Side-chain changes in a minibinder against an IstB-like protein

The target is an IstB-like ATP-binding domain-containing protein from Enterobacterales.

Target sequence: MMELQHQRLMALAGQLQLESLISAAPALSQQAVDQEWSYMDFMEHLLHEEKLARHQRKQAMYTRMAPSRQ

Starting binder sequence: SIELKIVLFIIAFIAKVNLGGEDAERLVRELAKDLNRETLDEIFEAAYILLRYQDPDASYEEAKRMFREIVRPVYEAEQ

Modelled complex:
């Protein structure tokens, strides 16, 4: 079950630029169990992780295009 | 775990919307069988937010129509 779905999931995540979300999923899933999160809470944490990853990608792009400022 | 199935579901649905293909649609249908209507509704709202991250103009109504067509058997079979 997990081996085939894991490979397909990683390929899909790569094509969708969602690698950060899939990478965070095991740890967030364990936290959800440990802290008894609702499914909505779990999904909110997933969305937050993807939002941060997108911000980091934008920062990396701007650093390449714009001069660094201290 | 149900949390990991939710993640797989979200990614599979987004894959169907953005990339198309019968494999993604089949996976969404298969995962829907383990979930109830309430959880499916919550998954859709989260998936739509992710679609909006990539395309701020993504149509809610079109995405919801696609979702409901794929999971329709679960909605009709649930008691």
């Amino acid at each position: 079950m997990m081996e085939l779905q894991h490979q397909r999931l990683m390929a899909l995540a790569g094509q969708l630029q969602l690698e950060s979300l899939i990478s965070a999923a095991p740890a967030l899933s364990q936290q959800a169990v440990d802290q008894e999160w609702s499914y909505m809470d779990f999904m909110e944490h997933l969305l937050h992780e993807e939002k941060l990853a997108r911000h980091q990608r934008k920062q990396a792009m701007y650093t390449r295009m714009a001069p660094s400022r201290q | 775990s149900i949390e990991l199935k939710i993640v797989l579901f979200i990614i599979a649905f987004i894959a169907k919307v953005n990339l198309g293909g019968e494999d993604a649609e089949r996976l969404v249908r298969e995962l829907a069988k383990d979930l109830n209507r309430e959880t499916l509704d919550e998954i859709f709202e989260a998936a739509y937010i992710l679609l909006r991250y990539q395309d701020p103009d993504a149509s809610y109504e079109e995405a919801k129509r696609m979702f409901r067509e794929i999971v329709r058997p679960v909605y009709e079979a649930e008691q």

All structures and binding effects here are computed estimates that still need experimental confirmation.

1. In the L8A mutant, predicted recognition of the target is improved over the starting design. Position 8, in the binder's first helix, rests against target L9 as either leucine or alanine, while binder I10 loses contact with target M43. The larger side chain appears unnecessary, although the contacts do not explain the gain. This mutant becomes the current lead.

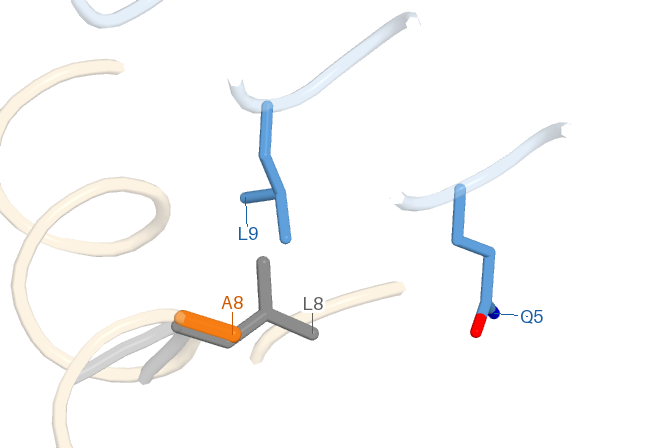
L8A beside target Q5 and L9, with the old side chain in gray, the new one in orange and target residues in blue. The close-ups each come from a single predicted structure, whose polar contacts are dashed; the text counts only contacts that most of the models share.

2. For the binder carrying E3H, modelled association is favored over the current lead. The glutamate in helix 1 lies against target S29, A32 and F42; histidine keeps these partners and also reaches target Y39, though binder L4 leaves target S29. A mostly neutral ring probably suits this aromatic patch better than a carboxylate does. The change is kept.

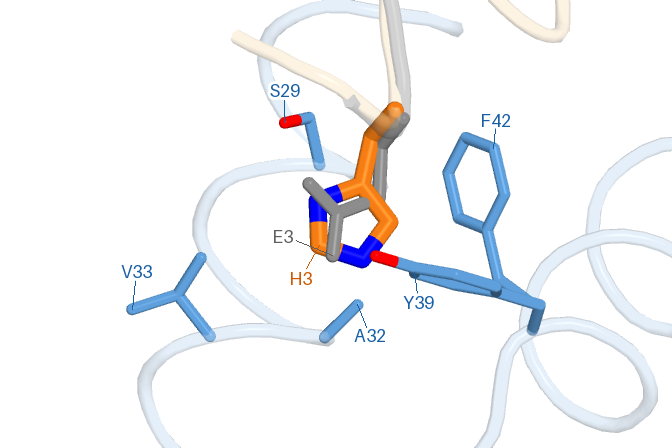
E3H with target S29, A32, V33, Y39 and F42.

3. In silico, the H3A mutant's affinity declines sharply relative to the current lead. Alanine still meets target S29 and F42 but falls short of A32 and Y39. A methyl group seems too small to cover the patch, and the binder retains H3.

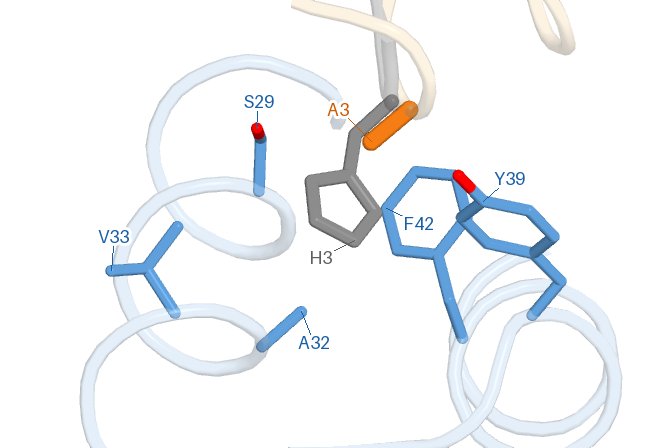
H3A facing target S29, A32, V33, Y39 and F42.

4. With I11L, the computed association deteriorates. Isoleucine projects from helix 1 among target L9, A13, L21 and I22. Leucine keeps A13 and I22 and picks up target L18, but gives up L9 and L21. Since the two isomers are similarly hydrophobic, the position of the branch is the likely cause. The binder keeps I11.

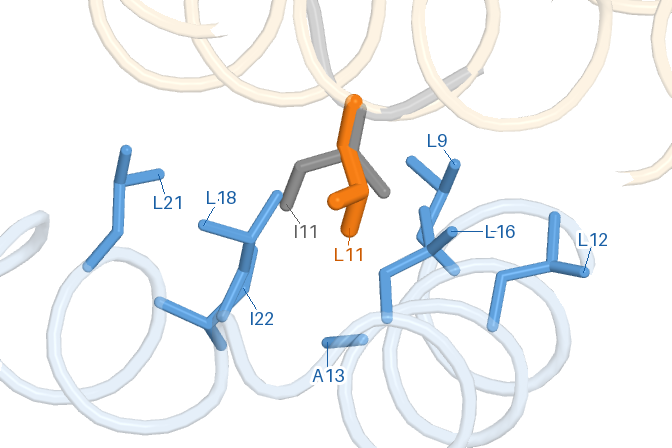
I11L among target L9, L12, A13, L16, L18, L21 and I22.

5. The predicted effect of I6V is reduced target engagement. Valine in this helix 1 position touches target Y39 and M43, just as isoleucine does. Elsewhere, binder L4 regains target S29, but binder H3, I11 and I14 lose target Y39, L21 and L18, respectively. Removing one carbon may alter how the whole helix sits, and the change is dropped.

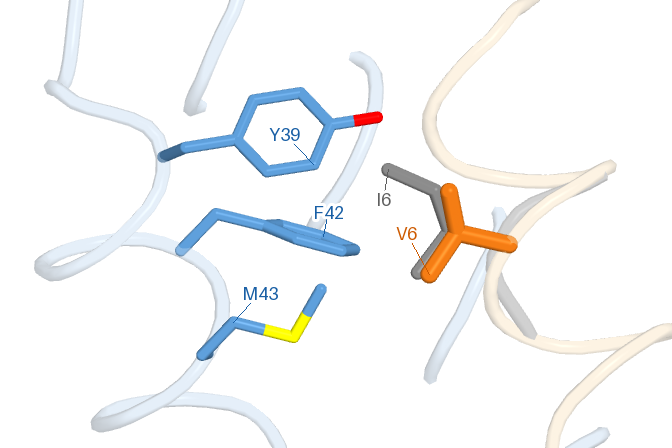
I6V beside target Y39, F42 and M43.

6. Together, I6F and Y53V leave the binder with much weaker predicted binding. Phenylalanine at position 6 keeps target Y39 but loses M43. In helix 3, binder Y53 lies along target E50, K51 and R54, hydrogen bonds to the backbone of target L47, and bonds to R54 through its own backbone; valine merely grazes L47. Other contacts also disappear from both helices. The penalty cannot be assigned to either change alone, and neither is kept.

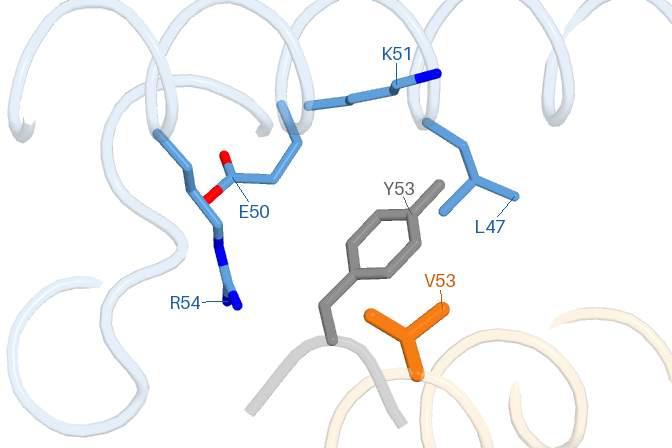
Y53V with target L47, E50, K51 and R54.

7. In the H3W mutant, modelled recognition is about equal to that of the current lead. Tryptophan covers target S29, A32, Y39 and F42, as histidine does, while contacts elsewhere are both gained and lost. The site apparently has room for a larger ring without rewarding it, so histidine stays.

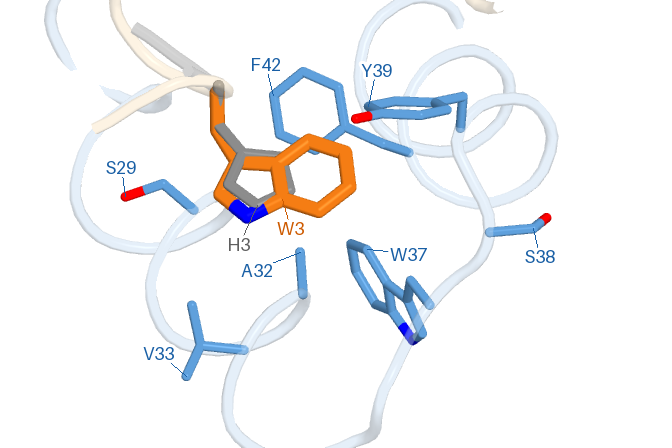
H3W among target S29, A32, V33, W37, S38, Y39 and F42.

8. For the binder carrying L50I, predicted association is on par with the current lead. This helix 3 residue keeps target L47 and E50 and adds L21. Among other shifts, binder D23 forms a salt bridge with target R8, while binder Y53 stops packing against target R54. The gains and the loss may offset each other, and leucine is retained.

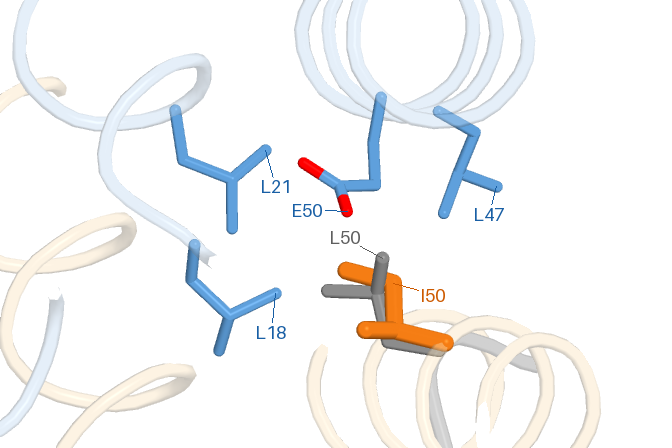
L50I near target L18, L21, L47 and E50.

9. In silico, the S1Y mutant's affinity falls below that of the current lead. At the binder's amino terminus, serine and tyrosine alike make only glancing contact with target S29. The ring finds no new partner, but the contacts offer no clear reason for the decline. Serine stays.

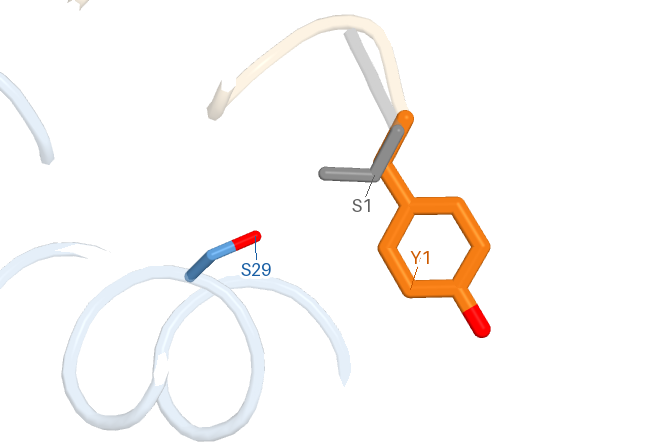
S1Y next to target S29.

10. With H3L, the modelled association seems to hold. Leucine loses target A32 but maintains S29, Y39 and F42, so an aromatic ring appears dispensable. Histidine, tryptophan and leucine all reach target Y39, whereas glutamate and alanine do not, which suggests that a sizeable, uncharged side chain is what matters. The current lead is unchanged.

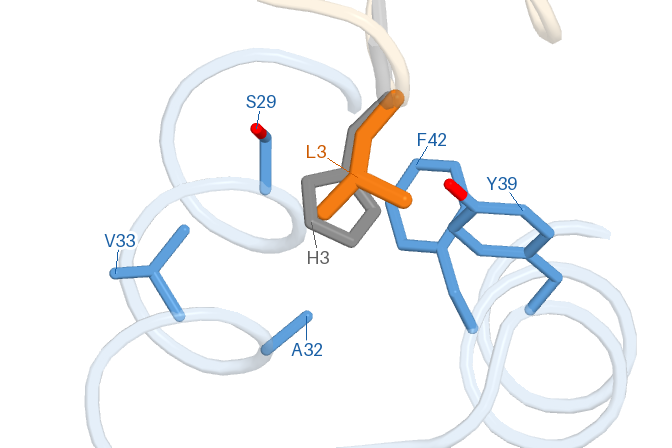
H3L with target S29, A32, V33, Y39 and F42.

11. The computed effect of G21D is improved target engagement. Glycine, in the loop after helix 1, has no consistent contact with the target, and aspartate only brushes target L12. So slight a contact does not account for the improvement. The mutant becomes the current lead.

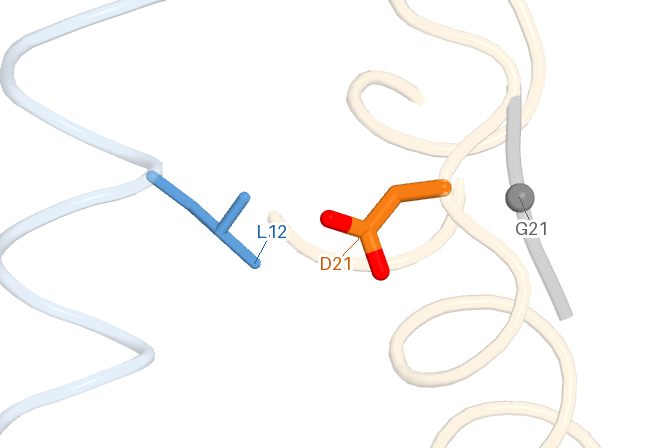
G21D near target L12.

12. L27Y leaves the binder about as strong in the predictions. Leucine in helix 2 just skims target Q5 and L9, while tyrosine settles against Q5. Closer contact with this polar residue, seemingly at the margin of the interface, brings no evident benefit, and the change is not carried forward.

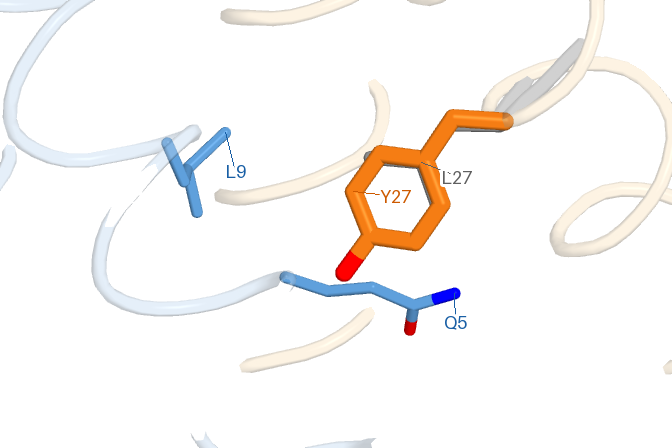
L27Y beside target Q5 and L9.

13. In the mutant combining E42H and Y53E, predicted recognition is improved over the current lead. Both positions lie in helix 3. Histidine at 42 keeps the glutamate's contact with target M40 and extends to M43. Glutamate at 53 gives up the tyrosine's packing against target E50 and K51, but preserves the packing and backbone hydrogen bond with target R54 and adds a salt bridge to it, despite the nearby negative charge of E50. Better coverage of the methionines, the new charge pair or both could be responsible. Both changes are kept.

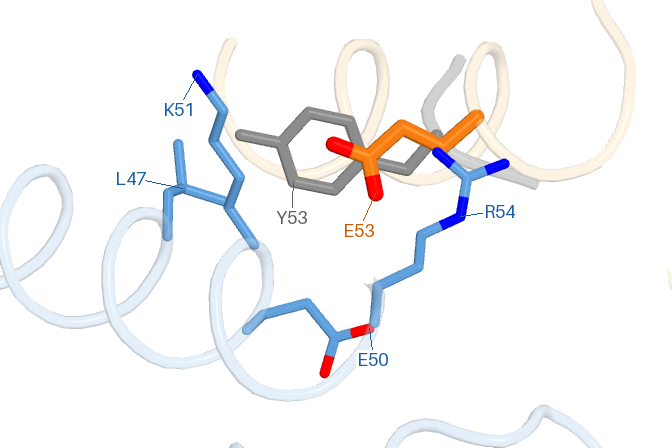
Y53E with target L47, E50, K51 and R54.

14. For the binder carrying I11H, computed association is strongly disfavored relative to the current lead. Isoleucine here nestles among target L9, L12, A13, L21 and I22. The mutant cannot be placed reliably on the target, so its contacts are unknown. A polar ring is presumably costly to bury in such an aliphatic site, and isoleucine remains.

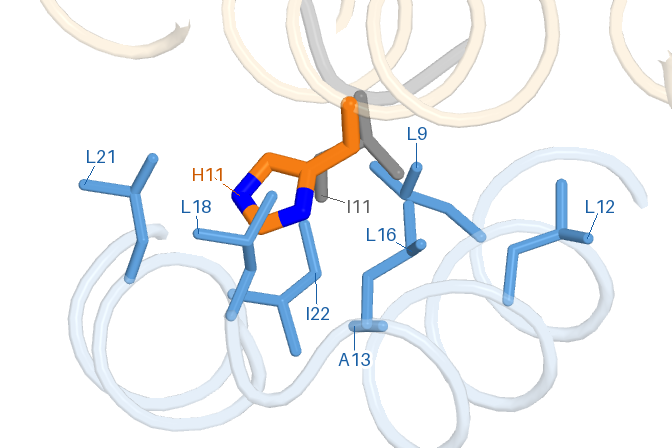
The site of I11H, with target L9, L12, A13, L16, L18, L21 and I22.

15. In silico, the V7I mutant's affinity declines. Either side chain in this helix 1 position contacts target L21, A25, F42 and L46. With isoleucine, however, binder H3 loses a hydrogen bond to target S29, and binder D23 no longer leans on target R8. Valine may already fill the available space, and it is retained.

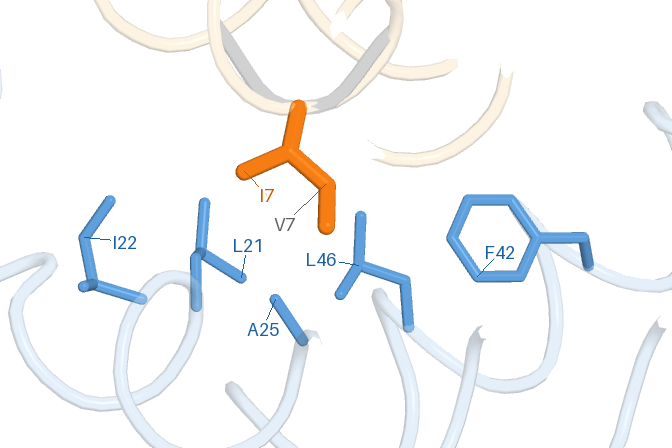
V7I among target L21, I22, A25, F42 and L46.

16. With I6V, now made in a lead that includes G21D, E42H and Y53E, predicted association deteriorates greatly. Isoleucine in this setting spans target Y39, F42 and M43, whereas valine reaches only M43. Losing the aromatic partners may explain why the penalty is larger than in mutant 5. The change is again set aside.

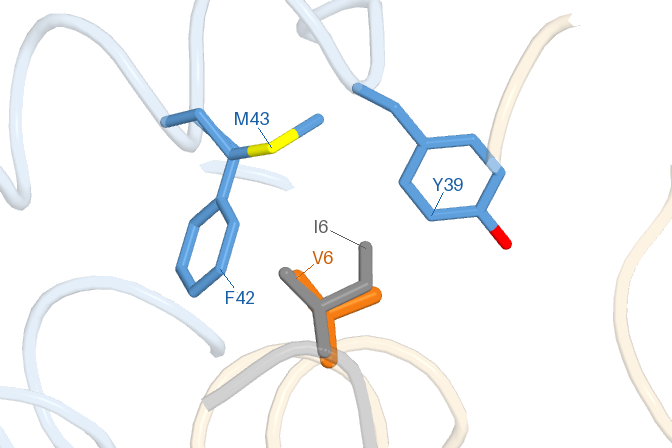
I6V facing target Y39, F42 and M43.

17. The modelled effect of I14M is reduced target engagement. Methionine preserves the isoleucine's contacts with target L16 and L18, but its helix 1 neighbors V7 and I11 both lose target L21, which meets binder L50 instead. Binder D23 also stops packing against target R8. The longer, more flexible chain may disturb the surrounding fit, and the binder keeps I14.

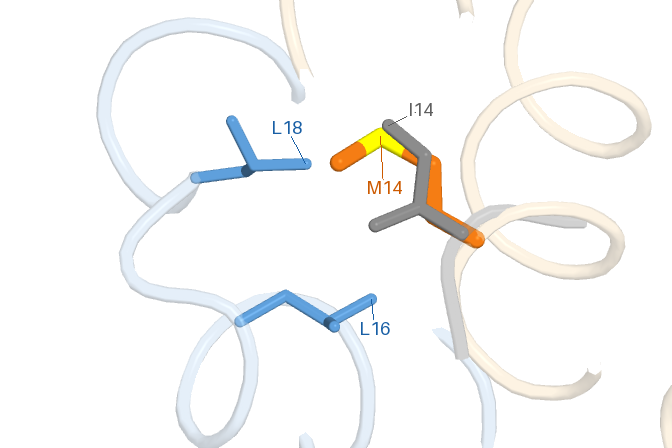
I14M beside target L16 and L18.

18. L4A leaves the binder about equal to the current lead in expected affinity. Leucine in helix 1 touches target A25, while alanine has no lasting partner, and the hydrogen bond from binder H3 to target S29 is lost as well. Neither interaction appears essential, but the change brings no gain and is not adopted.

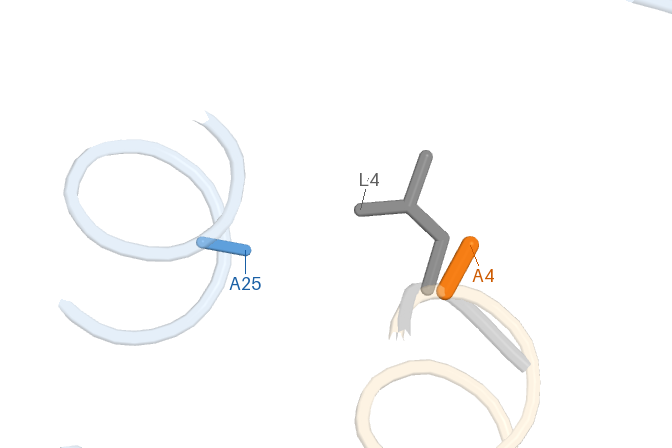
L4A next to target A25.

19. In the I43M mutant, predicted recognition is poorer than in the current lead. Binder position 43, in helix 3, meets the target's M43 before and after the change. The only loss is the packing of binder D23 against target R8, so the local contacts leave the decline unexplained. Isoleucine is retained.

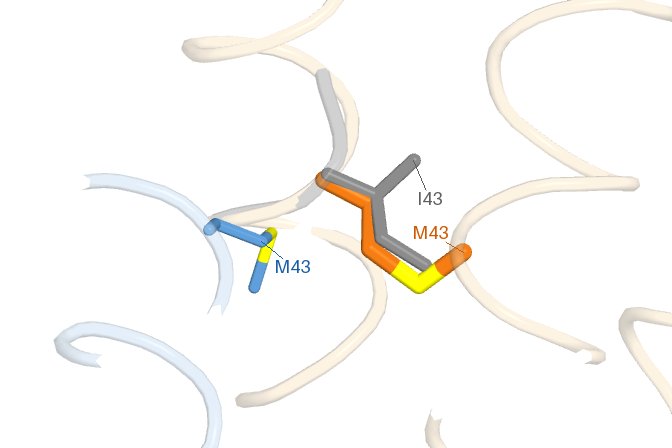
Binder change I43M beside target M43.

The best design of the series is mutant 13, which carries E3H, L8A, G21D, E42H and Y53E and is predicted to bind far better than the starting design. Its interface is modelled with confidence and includes salt bridges from binder D21 and D23 to target R8.

Final binder sequence: SIHLKIVAFIIAFIAKVNLGDEDAERLVRELAKDLNRETLDHIFEAAYILLREQDPDASYEEAKRMFREIVRPVYEAEQ

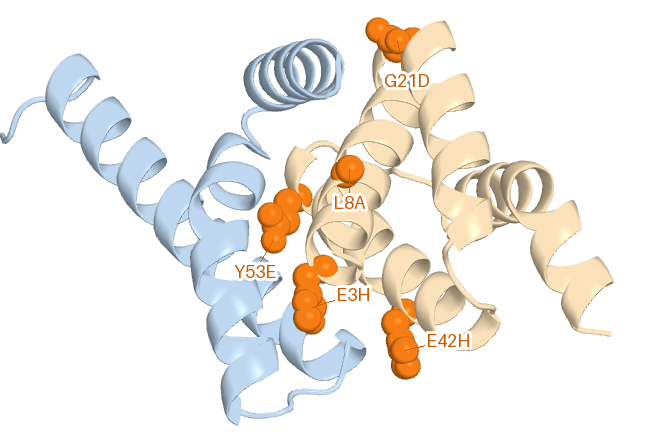
The final complex, with the target in pale blue, the binder in pale orange and side chains that differ from the start as orange spheres.

Against this target, the predictions favor a closely fitted hydrophobic face on the binder's first helix. Binder I6 covers target Y39, F42 and M43; binder V7 fits among target L21, A25, F42 and L46; and binder I11 and I14 engage the leucine-rich stretch from target L9 to I22. Shape appears to matter as much as hydrophobicity, since even conservative replacements fare worse at these positions and at binder I43. Position 3 does best with a side chain that reaches target Y39, such as histidine, tryptophan or leucine, while position 8 prefers alanine to leucine.

Around this core, the predictions favor aspartate at binder position 21 and, tested only as a pair, histidine at 42 against the target's methionines with glutamate at 53 against target R54. Binder positions 4, 27 and 50 tolerate the replacements tried. The changes most clearly to avoid are histidine at 11, alanine at 3, valine at 6, and I6F combined with Y53V, with a smaller predicted penalty for tyrosine at the amino terminus.